The binder covered a patch of an Anaerococcus thioesterase domain-containing protein where the end of a helix and its following loop lie beside several strands. This surface mixes acidic and basic side chains with a tyrosine and a few aliphatic groups.

Target sequence: MNFVDYLKMEYVKDEYGEIITRVPIEEYCLNINKIVHGGLTMTLIDTACGKKASEYFDGEFVTSDGYVNFLRPASKTSYLYAKCKAKKIGRTIANIDCDVFDDEKNLIAIGRFTFIKL

Starting binder, a three-helix design of 75 residues: NRALDFKRWDLEFAKKNATGSAEDAKTIARLERILAVAKKRFAVEDKIENGDDYTDDDYEELEELMEEEVELDNQ

The predicted pose of the binder on its target:
Amino acid sequence: MNFVDYLKMEYVKDEYGEIITRVPIEEYCLNINKIVHGGLTMTLIDTACGKKASEYFDGEFVTSDGYVNFLRPASKTSYLYAKCKAKKIGRTIANIDCDVFDDEKNLIAIGRFTFIKL
Amino acid sequence: NRALDFKRWDLEFAKKNATGSAEDAKTIARLERILAVAKKRFAVEDKIENGDDYTDDDYEELEELMEEEVELDNQ
């Protein structure tokens, strides 16, 4: 069981047929104020962006850097949903953007991640 | 090649679940183009990494194919 499996992340299709990543929000995901821990959201973004990068890279790659802007506290939601878009794919570098939504489609966070082919 | 396997699976899944609608036909056509571009892109990558007769034109072609693949993916 890897970290993504432990967190019960899964791939689902949105209304446009695009594959997106979601994570169920359980009590252990919350901070003391019952808000989704920022680290959980960051993990979702890294995982989702990495999935998108794997659609272009055949070999191994690693996260080089990532930026996350937390726009809205996430609370009282059963899931968070990450939708990714490739921005620039080079021979060795992938730049992937990500938006995170709650059950009510509120924009919770945005991210930009860079992956480097090993 | 995991990246090509994903694209083949995605296309196969779309064909199996197609209802015959115009929207489904557009999705299948887009995925077919993505797979075709990706095959060319990996062939150019292979030439650059493992060949002995590649040039700056091959690097330019690789970049163009990468851009096309991303544009199709984002449609």
């Amino acid at each position: 069981m890897n970290f993504v499996d432990y967190l019960k992340m899964e791939y689902v299709k949105d209304e446009y047929g695009e594959i997106i990543t979601r994570v169920p929000i359980e009590e252990y995901c919350l901070n003391i104020n019952k808000i989704v821990h920022g680290g959980l959201t960051m993990t979702l973004i890294d995982t989702a962006c990495g999935k998108k990068a794997s659609e272009y890279f055949d070999g191994e790659f690693v996260t080089s850097d990532g930026y996350v802007n937390f726009l809205r506290p996430a609370s009282k939601t059963s899931y968070l949903y990450a939708k990714c878009k490739a921005k620039k794919i080079g021979r060795t570098i992938a730049n992937i953007d990500c938006d995170v939504f709650d059950d009510e489609k509120n924009l919770i966070a945005i991210g930009r991640f860079t992956f480097i082919k090993l | 090649n995991r990246a090509l396997d994903f694209k083949r699976w995605d296309l196969e899944f779309a064909k199996k679940n197609a209802t015959g609608s115009a929207e489904d036909a557009k999705t299948i056509a887009r995925l077919e183009r993505i797979l075709a571009v990706a095959k060319k892109r990996f062939a150019v990558e292979d030439k650059i990494e493992n060949g002995d007769d590649y040039t700056d034109d091959d690097y330019e072609e690789l970049e163009e194919l990468m851009e096309e693949e991303v544009e199709l993916d984002n449609q």

Initially, binder helix 1 lay against target I19, E55, Y56 and D58, helix 2 reached target E18, Y56, D58 and K117, and helix 3 covered target K52, Y56 and much of the stretch from K85 to R91. All structures and mutational effects described here were computed, and none was measured in the laboratory. Each candidate added one mutation to the current lead, which at first was the starting design.

The first candidate, A3G, removed the helix 1 methyl group that rested on target E55 and Y56. Computed binding went down sharply. The glycine only grazed the target, and binder K7 lost its hydrogen bond to the target E55 backbone. Alanine probably supplied both a close fit and helix stability.

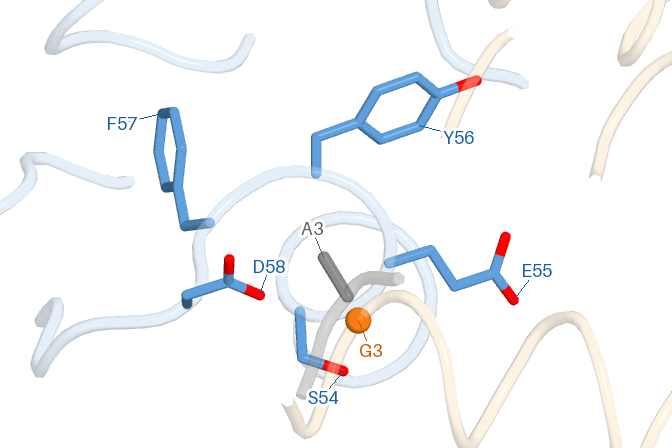
A3G beside target S54 to D58, with the old side chain in gray, the new residue in orange and target residues in blue. In every panel, a dashed line is a polar contact in that particular model; only those that persist from model to model count as bonds in the text.

E63K reversed the charge of a helix 3 glutamate that formed a salt bridge with target K88. It was predicted to be strongly deleterious. The binder could no longer be placed reliably, plausibly because an attraction had become a repulsion between two lysines.

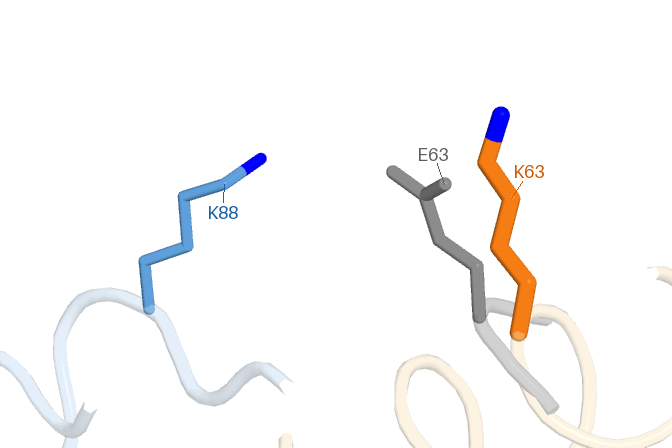
E63K with target K88.

In helix 2, E45Y replaced a glutamate that only brushed target K117. The mutation was predicted to diminish binding. The tyrosine nevertheless lay against target R91 and hydrogen-bonded to K117, and binder E49 gained a salt bridge to target R91, so the contacts did not explain the decline.

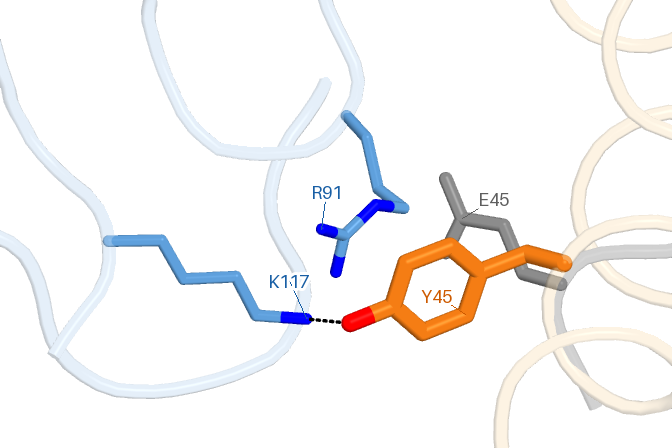
E45Y with target R91 and K117.

I34W enlarged a helix 2 residue that had no consistent contact with the target. It was predicted to stabilize the complex, and this candidate became the current lead. The tryptophan packed against target E55 and Y56, suggesting that its ring spanned a gap that isoleucine could not. Binder W9 also met target Y11, and binder D10 engaged target I19 and K51, although binder E67 lost its salt bridge to target K88.

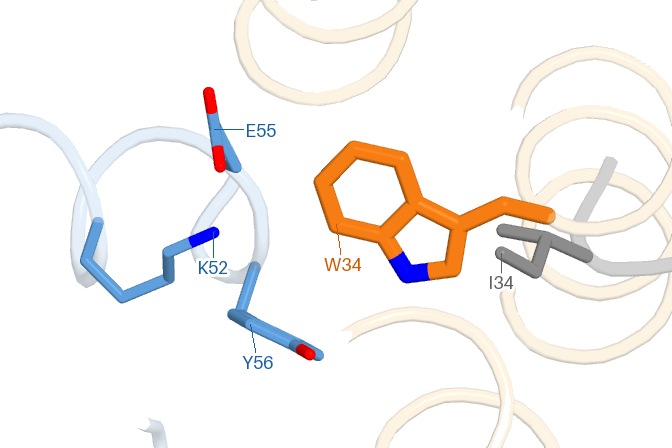
I34W with target K52, E55 and Y56.

With W34 in place, A3L lengthened the small side chain facing target E55 and Y56. The mutation was predicted to destabilize the complex severely. Leucine kept both neighbors and reached target D58, but binder N1 and R2 lost their contacts with that aspartate. The added bulk may have displaced the binder's N-terminus.

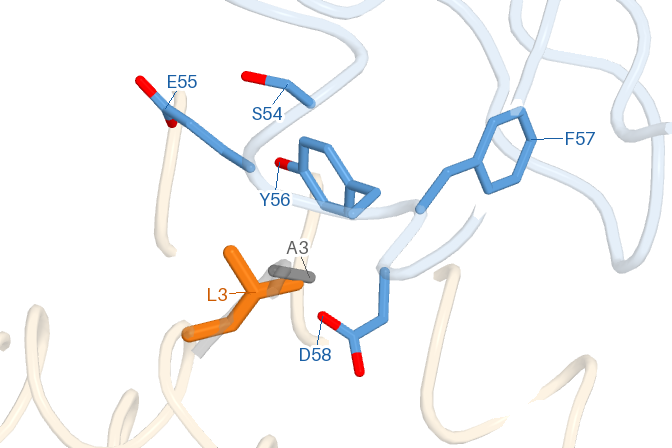
A3L beside target S54 to D58.

D10Y replaced a helix 1 aspartate that touched target I19, paired with K51 and sat near the like charge of E55. Computed binding fell steeply. No dependable arrangement of the complex emerged; perhaps the rigid ring fitted poorly among these charged groups.

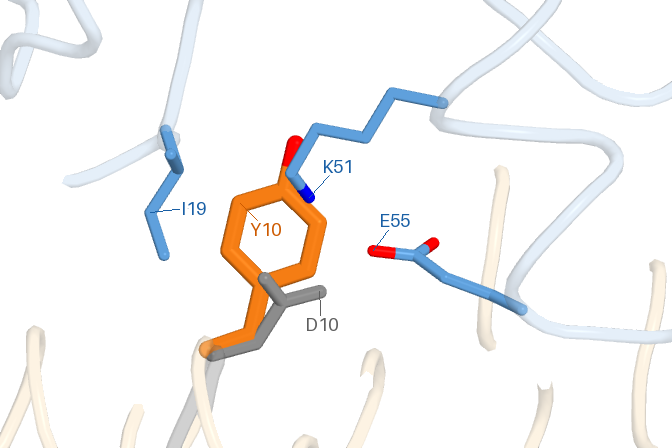
D10Y laid onto the earlier design's pose, with target I19, K51 and E55.

M66Q put a polar amide where a helix 3 methionine lay on target I89 and G90. The change was predicted to be deleterious. Glutamine kept the contact with G90 but not I89, consistent with a preference for a nonpolar partner beside that isoleucine.

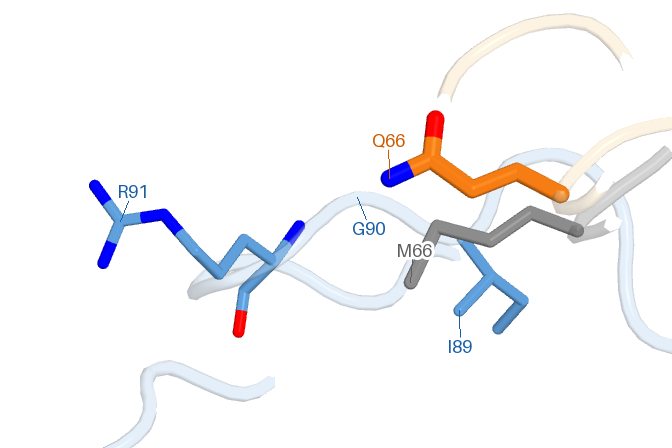
M66Q with target I89, G90 and R91.

W34N exchanged the ring covering target E55 and Y56 for a short polar side chain. It was predicted to diminish binding greatly. Asparagine made no lasting contact, and binder A3, F6 and K7 all lost interactions with target E55. Like isoleucine, it was probably too short to reach, and it also lacked the nonpolar surface that might support the neighboring helix.

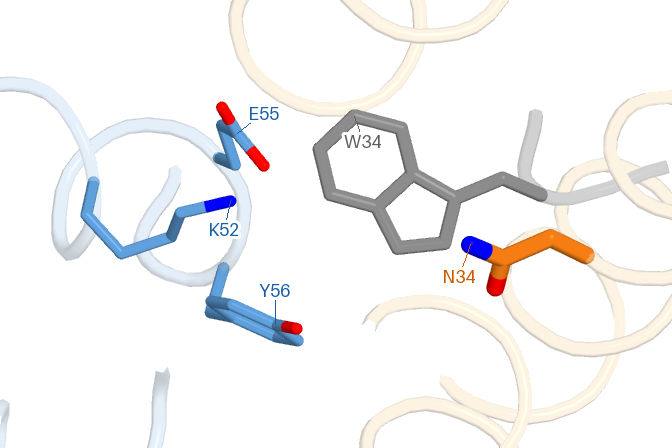
W34N with target K52, E55 and Y56.

R41N shortened the helix 2 arginine that hydrogen-bonded to the backbone of target Y56. Computed binding went down by a wide margin. Asparagine did not engage the target, and binder W9 and D10 lost contacts as well. Although an amide can donate hydrogen bonds, reaching this backbone likely required the length of arginine.

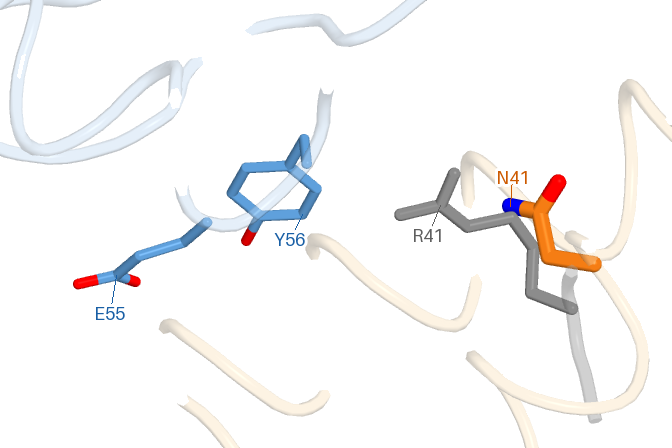
R41N with target E55 and Y56.

F13Y added a hydroxyl to a helix 1 ring that contacted target Y11, V12 and I19. The mutation was predicted to be neutral and was not retained. Tyrosine settled against target K13 instead, and nearby contacts were both gained and lost, suggesting an adaptable edge of the interface.

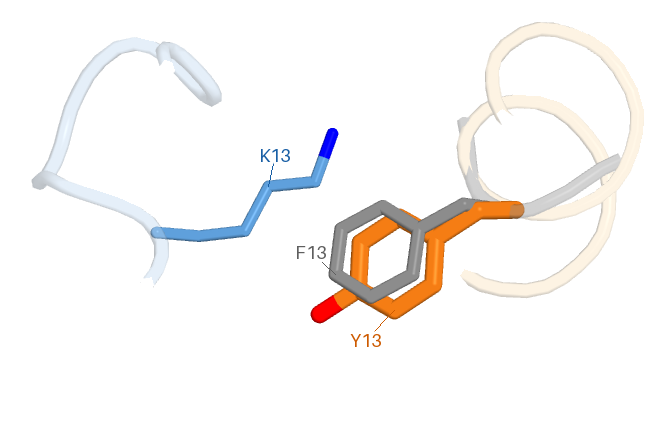
F13Y with target K13, the old binder laid onto the new pose.

In the same helix, F6L substituted an aliphatic side chain for the ring lying on target S54 and E55. It was predicted to destabilize the complex. Leucine touched the same residues, but binder W9 lost target Y11, and binder D10 lost target I19 and K51. The broader phenyl ring may have seated the helix better.

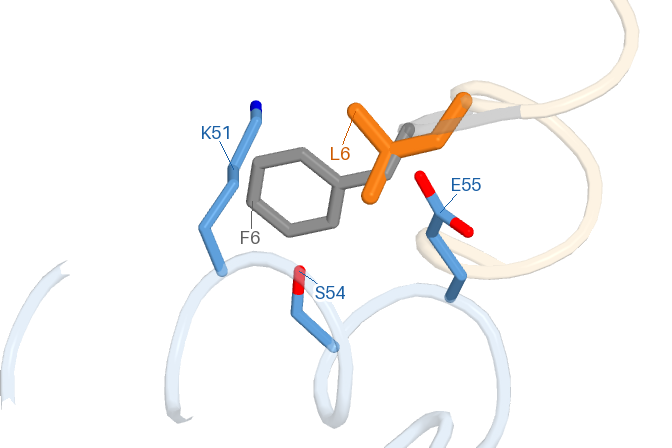
F6L with target K51, S54 and E55.

R30E reversed the charge of the helix 2 arginine paired with target E18. A large drop in computed binding followed. The glutamate held no persistent contact, and binder W9 and D10 again lost partners. Replacing a salt bridge with two nearby acids was the likely cause.

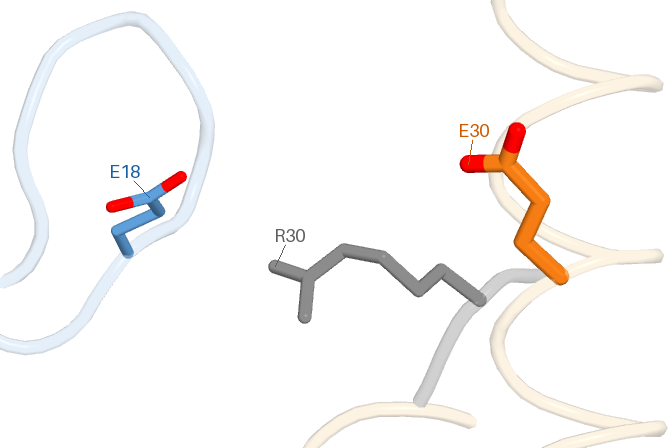
R30E with target E18.

D73L removed a helix 3 carboxylate that formed a salt bridge with target K52 and a hydrogen bond with Y56, while lying close to the acidic E55. It was predicted to be highly deleterious. The complex had no well-defined geometry, presumably because leucine could supply neither polar interaction.

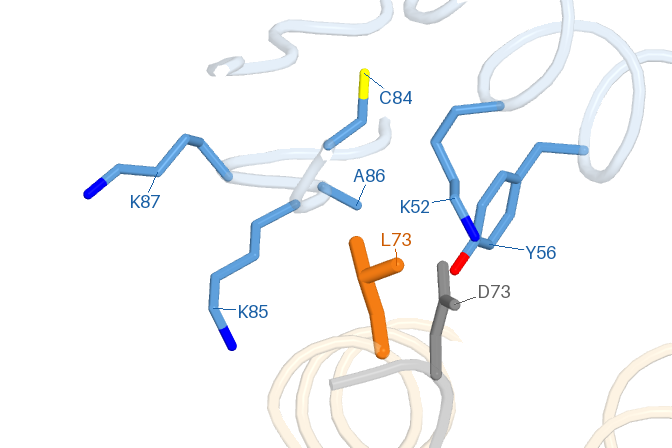
D73L laid onto the earlier design's pose, with target K52, Y56 and C84 to K87.

A3E introduced a charge at the alanine that sat against target E55 and Y56. This was predicted to diminish binding drastically, and the binder's placement became uncertain. Repulsion from target E55 and D58 was plausible, but together with the glycine and leucine results, the outcome pointed to a site sized for alanine.

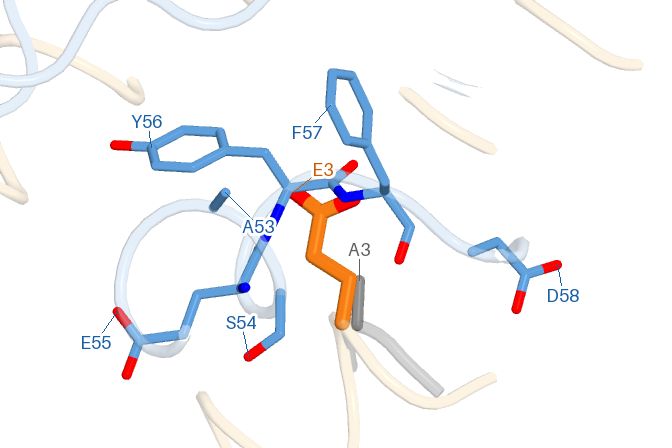
A3E laid onto the earlier design's pose, with target A53 to D58.

D10R placed a long, basic side chain where aspartate had contacted target I19 and K51, near E55. The mutation was predicted to boost binding and joined W34 in the current lead. Arginine packed against target G17 and E18, while binder R2 gained contacts with target S54, D58 and the F57 backbone. A flexible cation probably suited the surface around target E18 and E55. Merely removing the negative charge seemed insufficient, since tyrosine had done that too.

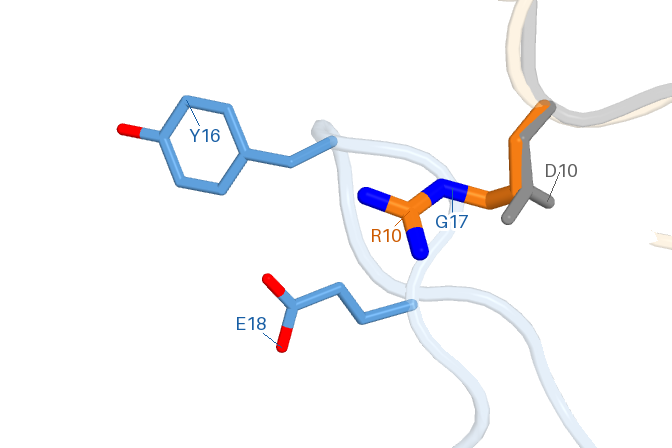
D10R with target Y16, G17 and E18, the old binder laid onto the new pose.

D73E added one methylene to the aspartate that bridged target K52 and Y56. Computed binding went down markedly. Glutamate preserved both the salt bridge and the hydrogen bond, so the contacts offered no clear explanation, though the longer chain may have been cramped.

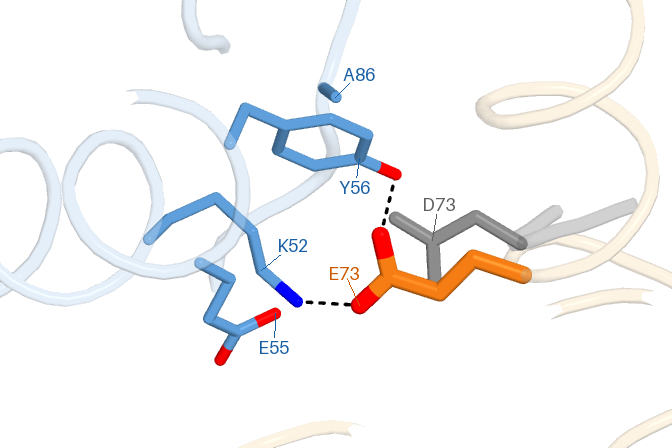
D73E with target K52, E55, Y56 and A86.

G51S altered a binder loop residue with no regular target contact. Its effect was predicted to be neutral, and the current lead was kept. Serine likewise stayed clear of the target, and new contacts from binder F13 to target K13 and binder Y59 to target R91 brought no evident benefit.

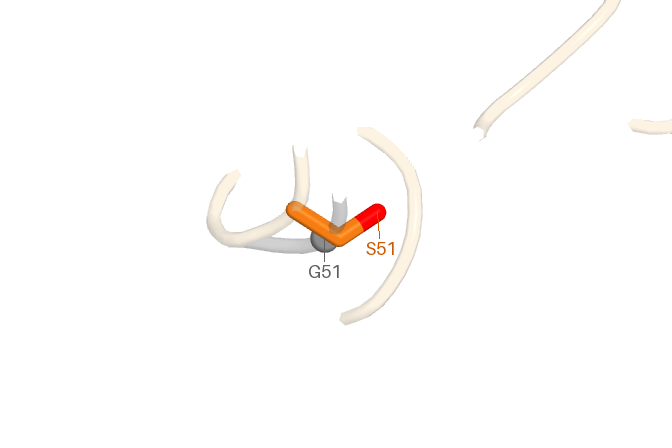
G51S, with no target residue close enough to be drawn.

T27V swapped a hydroxyl for a methyl at a helix 2 position away from the interface. Computed binding was essentially unchanged, and the mutation was not carried forward. Valine also left the target untouched, which probably accounted for the result.

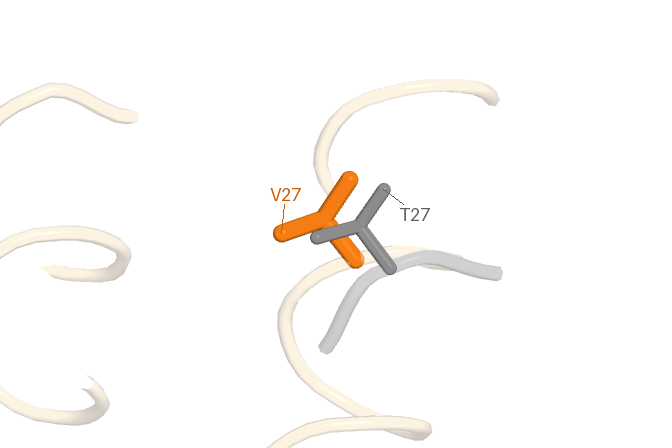
T27V, with no target residue near enough to show.

The best design overall carried I34W and D10R and was predicted to bind far better than the starting design, with a confidently modelled interface.

Final sequence: NRALDFKRWRLEFAKKNATGSAEDAKTIARLERWLAVAKKRFAVEDKIENGDDYTDDDYEELEELMEEEVELDNQ

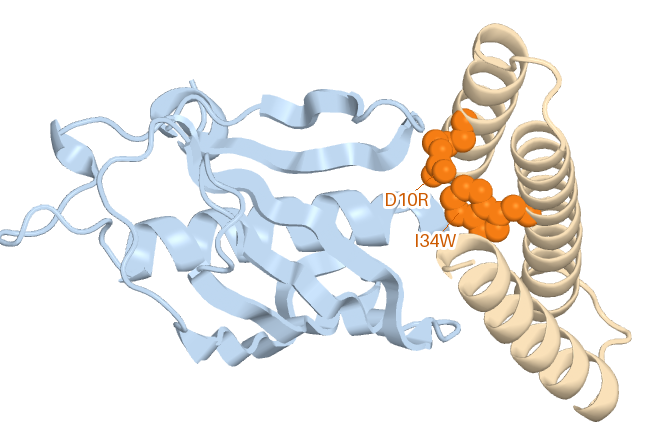
The final complex, with the target in pale blue, the binder in pale orange and the side chains from I34W and D10R as orange spheres.

Taken together, the predictions favored a binder that closely surrounded target E55 and Y56. They called for alanine at binder position 3, phenylalanine over leucine at 6, a long hydrogen-bond donor such as arginine at 41, and specifically aspartate at 73 to engage target K52 and Y56. A large aromatic residue was preferred at binder position 34, arginine at 10 beside target G17 and E18, and nonpolar methionine at 66 near target G90. Charge also appeared to matter at binder R30 and E63, which initially faced target E18 and K88. The case for W34, R30 and E63 rested on earlier comparisons, since none of them held a steady contact in the final model.

Binder positions 13, 27 and 51 tolerated the modest substitutions tried, without gain. The predictions argued against resizing position 3, lengthening or neutralizing the acid at 73, placing short polar residues at 34 or 41, putting tyrosine at 10 or 45, and reversing the charge at 30 or 63.